# Fitting a minibinder to a bacterial DUF4258 protein

The target is a bacterial protein containing DUF4258, a domain of unknown function.

Its sequence, possibly one domain of the protein: MRKYVLSSHAKTVITERSIKTEWLEQVFAKPDKLDADPDDPDLKHAFGRIAEHGNRVLRVVYNDSVRPIMIVTVYFDRGMRNKP

The starting minibinder, 94 residues long: QSAAEIFKEIMASKDEKSKKLFRELLKNPKIRKTADKYLGLPKSGNVFNIFLVYYKALKYGDDKKSEKDYKNFIKDMAKALGLSEKELIKALSQ

Predicted structure:
């Protein structure tokens, strides 16, 4: 798995929204879907379903133009809910 | 040119000139304070693009805190910008 650091915002939202590190790392390492950000080519959006959290979609936004990779934010995305 | 008109222009074009204009808009203390309270914007870097990311994290965050903070952000930011809430939401949907 690629090395990463969390932004101050990402640390805050992970705590406030009770996001587990293993969920973040699962989606970061092996996303179900990976898109470029529409406005910033340095940013990527990784998506993954978290079975133990109601199969909700976790979105990981990270800056792929820096090393270590900077995770900008993380959240369960209501707009990306997809049921098989 | 009002803060409302400047913000709508920024959101419509999103070019490098608009990104610099966004930084100037944030010199308004009410606008900056509102953005900091709800989004936690960085002081440096690609502030406009990060604003867009953090706004969407708030808008689409699937939790009670995000839902509450989104409503209050729209209310407070519309007031700070001199827009109606409907106008603000429309501009942010550009």
């Amino acid at each position: 798995m690629r090395k990463y650091v969390l932004s101050s915002h990402a640390k805050t939202v992970i705590t406030e929204r009770s996001i587990k590190t293993e969920w973040l790392e699962q989606v970061f390492a092996k996303p179900d879907k990976l898109d470029a950000d529409p406005d910033d080519p340095d940013l990527k959006h990784a998506f993954g379903r978290i079975a133990e959290h109601g199969n909700r979609v976790l979105r990981v936004v990270y800056n792929d133009s820096v090393r270590p990779i900077m995770i900008v934010t993380v959240y369960f995305d209501r707009g990306m809910r997809n049921k098989p | 040119q009002s803060a409302a008109e400047i913000f709508k222009e920024i959101m419509a074009s999103k070019d490098e000139k608009s990104k610099k204009l966004f930084r100037e808009l944030l010199k308004n203390p009410k606008i900056r304070k509102t953005a900091d309270k709800y989004l936690g914007l960085p002081k440096s870097g690609n502030v406009f693009n990060i604003f867009l990311v953090y706004y969407k994290a708030l808008k689409y965050g699937d939790d009670k805190k995000s839902e509450k903070d989104y409503k209050n952000f729209i209310k407070d930011m519309a007031k700070a910008l001199g827009l109606s809430e409907k106008e603000l939401i429309k501009a942010l949907s550009q």

The target's site combines strand residues (Val61, Val72, Tyr75, Phe76), helical residues (His9, Glu16, Arg17) and charged loop residues (Asp39, Asp40, Asp77, Arg78). The binder covers it mainly with helices 4 and 5 and the loop between them. All structures and binding effects here are computed, not measured in a laboratory.

A script chooses the swaps, and each variant is built on the best design so far, the working design.

## Helix 4 and its flanks

Against the target, the A57S+D63E form is predicted to perform far worse than the starting design. The binder's Ser57 keeps alanine's packing on the target's Tyr75 and adds hydrogen bonds to Arg17. The longer Glu63 still touches that arginine but loses aspartate's salt bridge. With contacts both gained and lost, the cause is unclear.

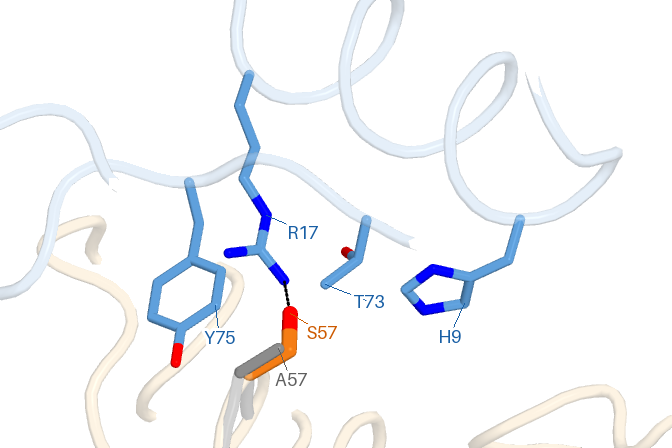
A57S, with the old side chain gray, the new one orange and the target's His9, Arg17, Thr73 and Tyr75 blue. The close-ups each come from a single predicted structure, whose polar contacts are dashed; the discussion ignores those that don't recur across predictions.

Relative to the working design, N46F+I50L is expected to bind far worse. The model cannot place it reliably, so only the old contacts offer clues. The binder's Asn46 hydrogen-bonds to the target's Asp40, which phenylalanine's ring cannot do, while Ile50 only grazes the target's Val72. Either swap could be responsible.

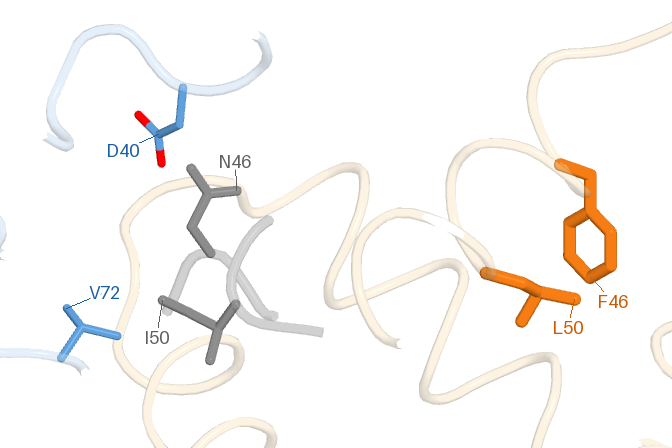
N46F+I50L laid onto the earlier pose, with the target's Asp40 and Val72.

With L52V+K59F+D63P in place, predicted binding is much weaker, and the binder's placement is uncertain. Its Leu52 had rested on the target's Asp39, and its Lys59 backbone had bonded to Arg78. Proline removes Asp63's charge opposite the target's Arg17 and constrains the backbone, one plausible cost among several.

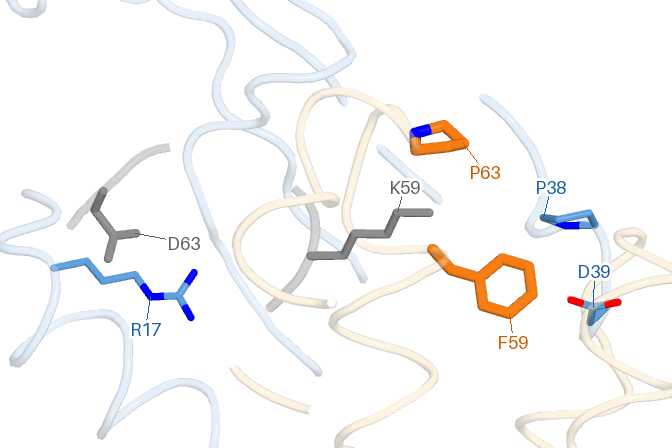
D63P and K59F laid onto the earlier pose, with the target's Arg17, Pro38 and Asp39.

## The connecting loop and helix 5

The Y60D form is predicted to perform on a par with the working design, and is not kept. Binder position 60 bonds to the target's Arg78 backbone to backbone, so that link survives. The new aspartate sits near the target's like-charged Asp77, a cost perhaps offset by a new bond from the binder's Ala57 backbone to Arg17.

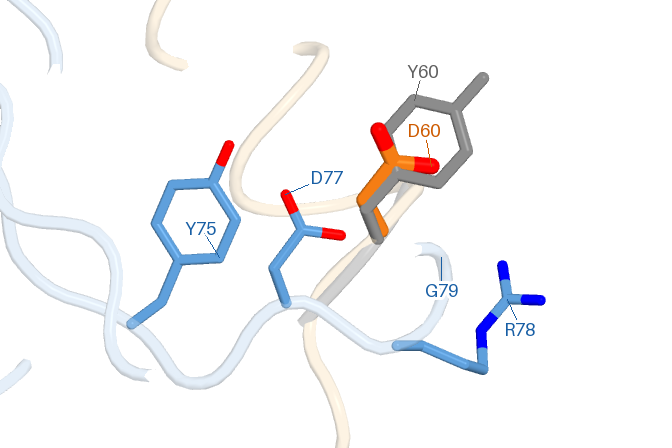
Y60D beside the target's Tyr75, Asp77, Arg78 and Gly79.

S66W is expected to bind far worse than the working design. The binder's small Ser66 hydrogen-bonds to the target's Arg17. Tryptophan removes that hydroxyl and may crowd the arginine, though no dependable structure emerges to confirm this.

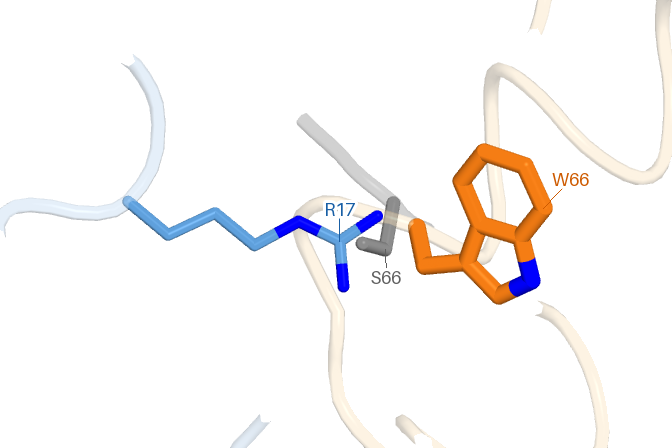
S66W laid onto the earlier pose, with the target's Arg17.

With K56L+K65H, modelled binding is far weaker, with no settled arrangement of the complex. Both binder lysines are peripheral: Lys56 brushes the target's Pro38 and Tyr75, and Lys65 brushes Glu16. Such faint contacts do not explain the drop.

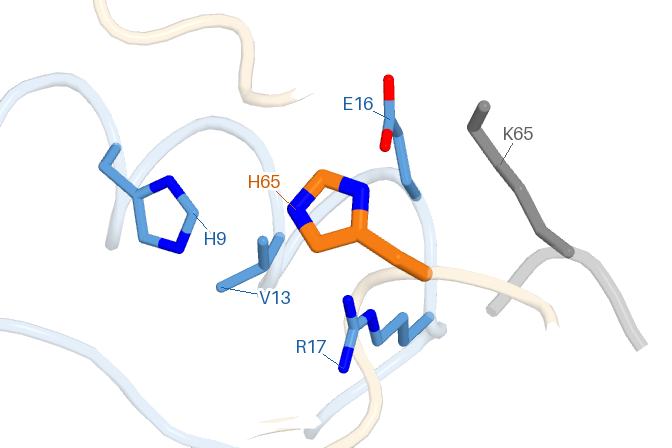
K65H laid onto the earlier pose, with the target's His9, Val13, Glu16 and Arg17.

On its own, K65H is predicted to perform far worse than the working design, again without a reliable placement. This swap alone is therefore enough to do the damage. Histidine is shorter than lysine and mostly uncharged, so it may lose an attraction to the target's Glu16.

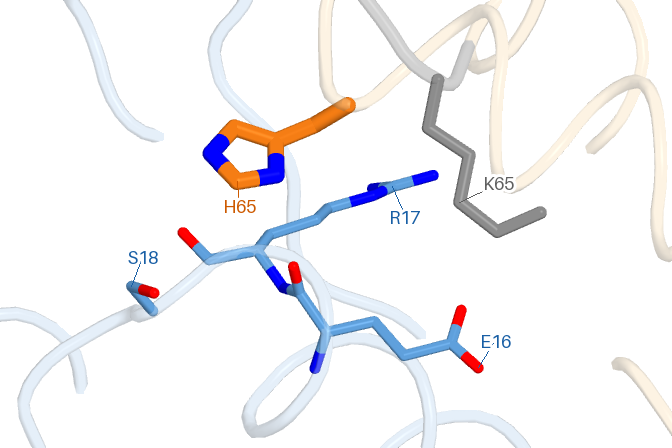
K65H near the target's Glu16, Arg17 and Ser18.

Relative to the working design, G61S is predicted to bind better. The binder's loop keeps its backbone hydrogen bond to the target's Arg78, and serine adds packing on Tyr75 where glycine has no side chain to offer. That contact, or a less flexible loop, may explain the gain. This variant becomes the working design.

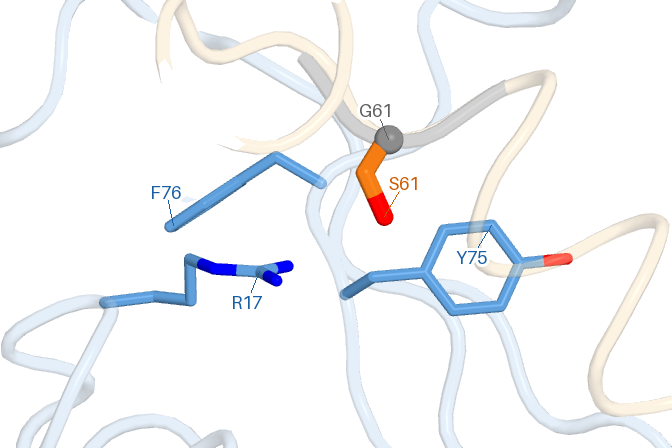
G61S with the target's Arg17, Tyr75 and Phe76.

With Y60D applied to this Ser61 design, predicted binding is weaker. The binder's backbone link to the target's Arg78 again survives, and the aspartate again approaches Asp77. This time no extra bond appears elsewhere, which may leave the repulsion uncompensated.

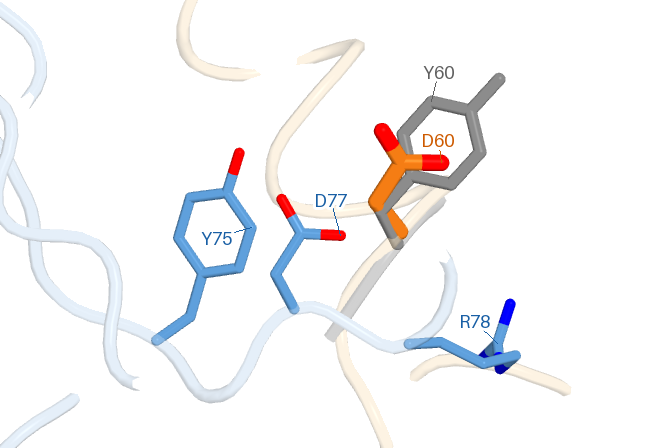
Y60D beside the target's Tyr75, Asp77 and Arg78.

## The His9 patch and the arginine edge

The N46T+Y54D+E67Q form is predicted to outperform the working design. The binder's Asp54 gives up tyrosine's packing on the target's Val72 but stays against His9 and now hydrogen-bonds to it. Thr46 only skims the target's Asp40, as Asn46 does by this stage, and Gln67 loses glutamate's salt bridge to Arg78.

Elsewhere, the binder's Ile50 settles on the target's Val72 and its Lys65 on Glu16, while Ser61 loses its backbone bond to Arg78. No single swap can take the credit, and all three carry forward.

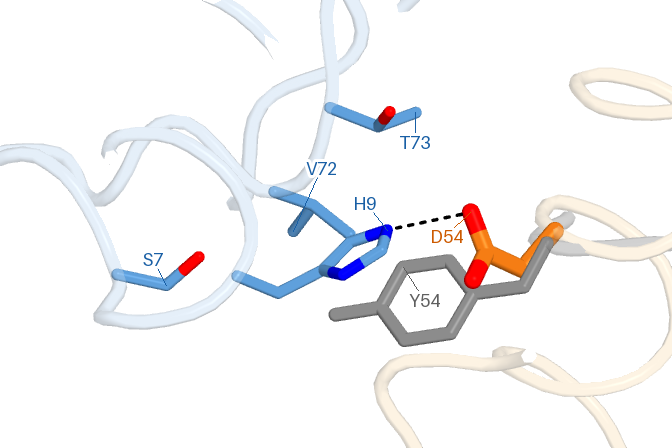
Y54D among the target's Ser7, His9, Val72 and Thr73.

Y60E+D63E is expected to bind far worse than the working design, and its position on the target is unresolved. Glutamate at binder position 60 could repel the target's Asp77, as aspartate seems to. Lengthening Asp63 could also disturb its pairing with the target's Arg17.

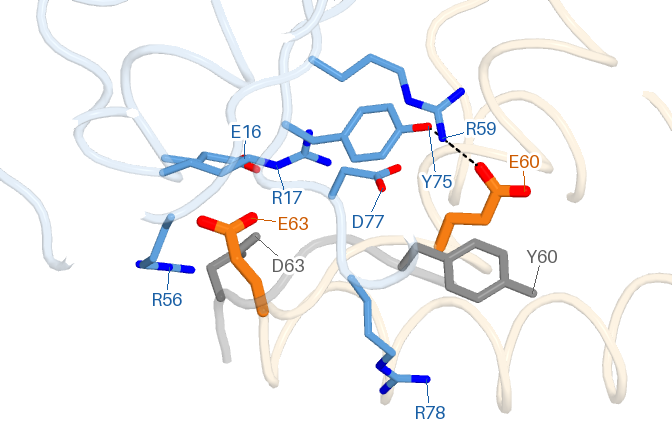
Y60E+D63E near the target's Arg17, Tyr75, Asp77 and Arg78.

With L58S+Q67M, computed binding is much weaker, and no trustworthy complex forms. The binder's Leu58 and Gln67 only graze the target's Arg17 and Arg78, respectively, so contacts explain little. Leucine may instead help hold the binder's own fold together.

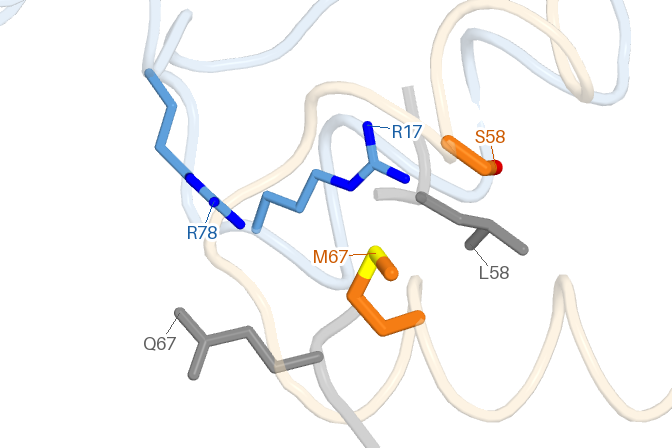
L58S+Q67M with the target's Arg17 and Arg78.

The G40N+D54I+A57S form is predicted to perform worse than the working design, despite added packing. The binder's Asn40 reaches the target's His9, Ile54 rests on His9 and Val72, and Ser57 adds Thr73 to its Tyr75 contact. The binder's Leu39 backbone also bonds to His9.

However, isoleucine cannot make aspartate's hydrogen bond, and the binder's Lys65 moves from the target's Glu16 toward the like-charged Arg17. These polar costs may outweigh the gains.

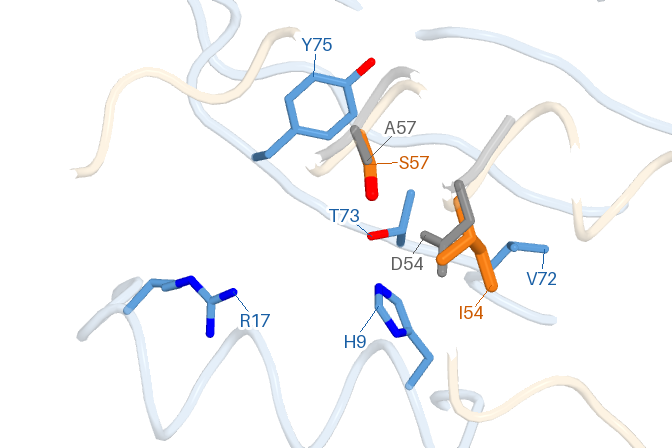
A57S and D54I with the target's His9, Arg17, Val72, Thr73 and Tyr75.

## The acidic loop and the strand face

Relative to the working design, N49E+K56A is expected to bind about the same, and is not kept. The binder's Glu49 packs on the target's Asp39 and Asp40 but loses asparagine's hydrogen bond to Asp40. Ala56, like lysine, hardly reaches the target's Tyr75, and the binder's Asp54 loses contact with His9. The contacts do not explain why these losses are tolerated.

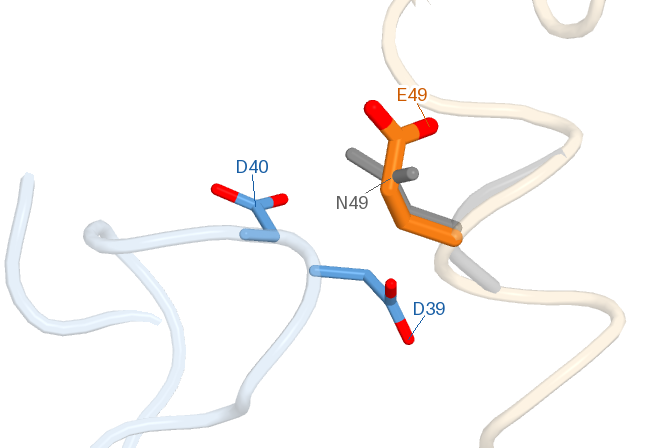
N49E beside the target's Asp39 and Asp40.

With K56E+D62N, predicted binding is far weaker, leaving no convincing placement. The binder's Asp62 forms a salt bridge with the target's Arg56, bonds to the Phe76 backbone, and packs on Phe76 and Arg78. Neutral asparagine cannot keep the salt bridge, a likely cost, though reversing the charge of the binder's Lys56 may also matter.

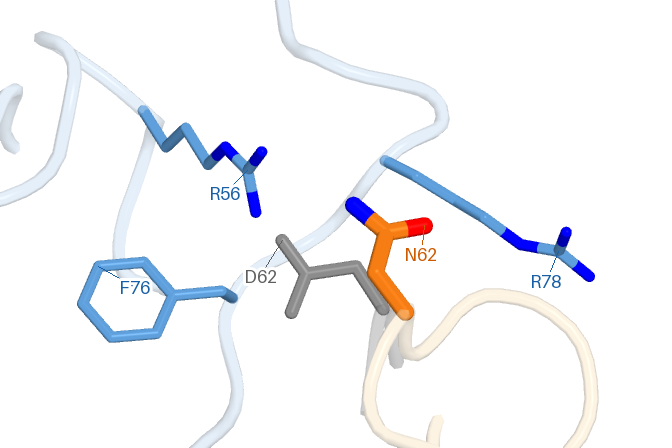
D62N laid onto the earlier pose, with the target's Arg56, Phe76 and Arg78.

The L39T+N49L+S66Y form is predicted to perform far worse, and cannot be positioned with confidence. The binder's Leu39 had only brushed the target's His9, but Asn49 and Ser66 had hydrogen-bonded to Asp40 and Arg17. Leucine offers the target's acidic loop no polar partner, and tyrosine at 66 may be too bulky, as tryptophan appears to be.

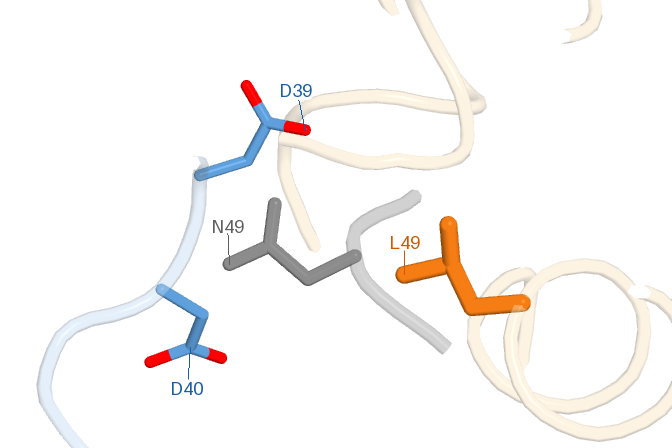
N49L laid onto the earlier pose, with the target's Asp39 and Asp40.

T46N+D54R is predicted to bind better than the working design. The binder's restored Asn46 hydrogen-bonds to the target's Asp40. Arg54 stays packed on the target's His9, trading the hydrogen bond there for bonds to Ser7 and the Val72 backbone, which suit its long reach and multiple donors.

The binder's Leu39 backbone also bonds to His9, while its Asp63 loses the salt bridge to Arg17. The added hydrogen bonds plausibly explain the gain, and both swaps are kept.

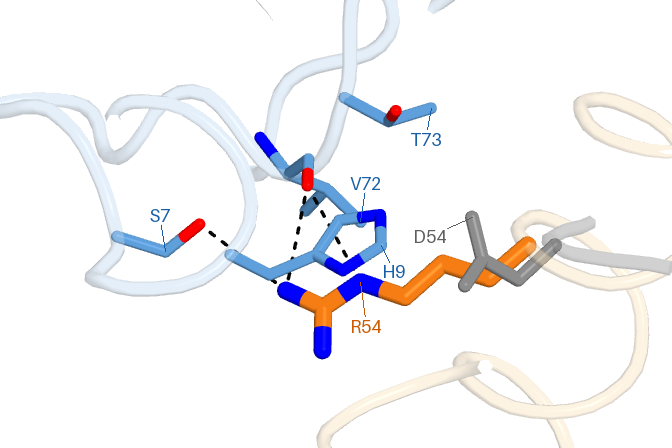
D54R among the target's Ser7, His9, Val72 and Thr73.

## What this target wants

That last variant is the best overall. It differs from the start by Y54R+G61S+E67Q and is predicted to bind far better, with a confidently modelled interface.

Its sequence: QSAAEIFKEIMASKDEKSKKLFRELLKNPKIRKTADKYLGLPKSGNVFNIFLVRYKALKYSDDKKSQKDYKNFIKDMAKALGLSEKELIKALSQ

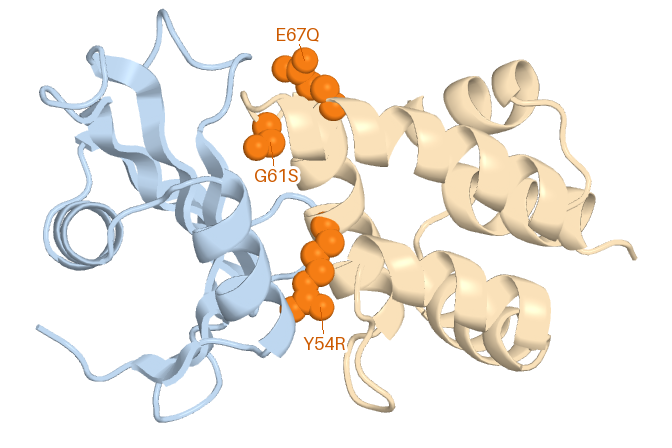
The final complex, with the target pale blue, the binder pale orange and side chains that differ from the start as orange spheres.

The predictions favor compact side chains on the target's strands: the binder's Ile50 on Val72, Val53 on Val61, and Ala57 and Ser61 on Tyr75. Ser61 is the only gain traced to a single swap.

Around that patch, they favor polar partners. The binder's Asn46 and Asn49 bond to the target's Asp40, and Arg54 bridges Ser7 and the Val72 backbone. The backbone at binder positions 59, 60 and 62 holds the target's Arg78 and Phe76, while Asp62 pairs with Arg56 and Arg81. On the target's helix, Glu16 suits the binder's Lys65, and Arg17 suits a small Ser66 with Asp63 alongside.

The predictions argue against histidine at binder position 65, large aromatics at 66 and an acid at 60 once Ser61 is present. Replacing Ala57, Leu58, Asp62 or Asp63 also looks risky, though those positions only change alongside other swaps. Extra packing alone is no guarantee: the model appears to favor it when neighboring polar groups also find suitable partners.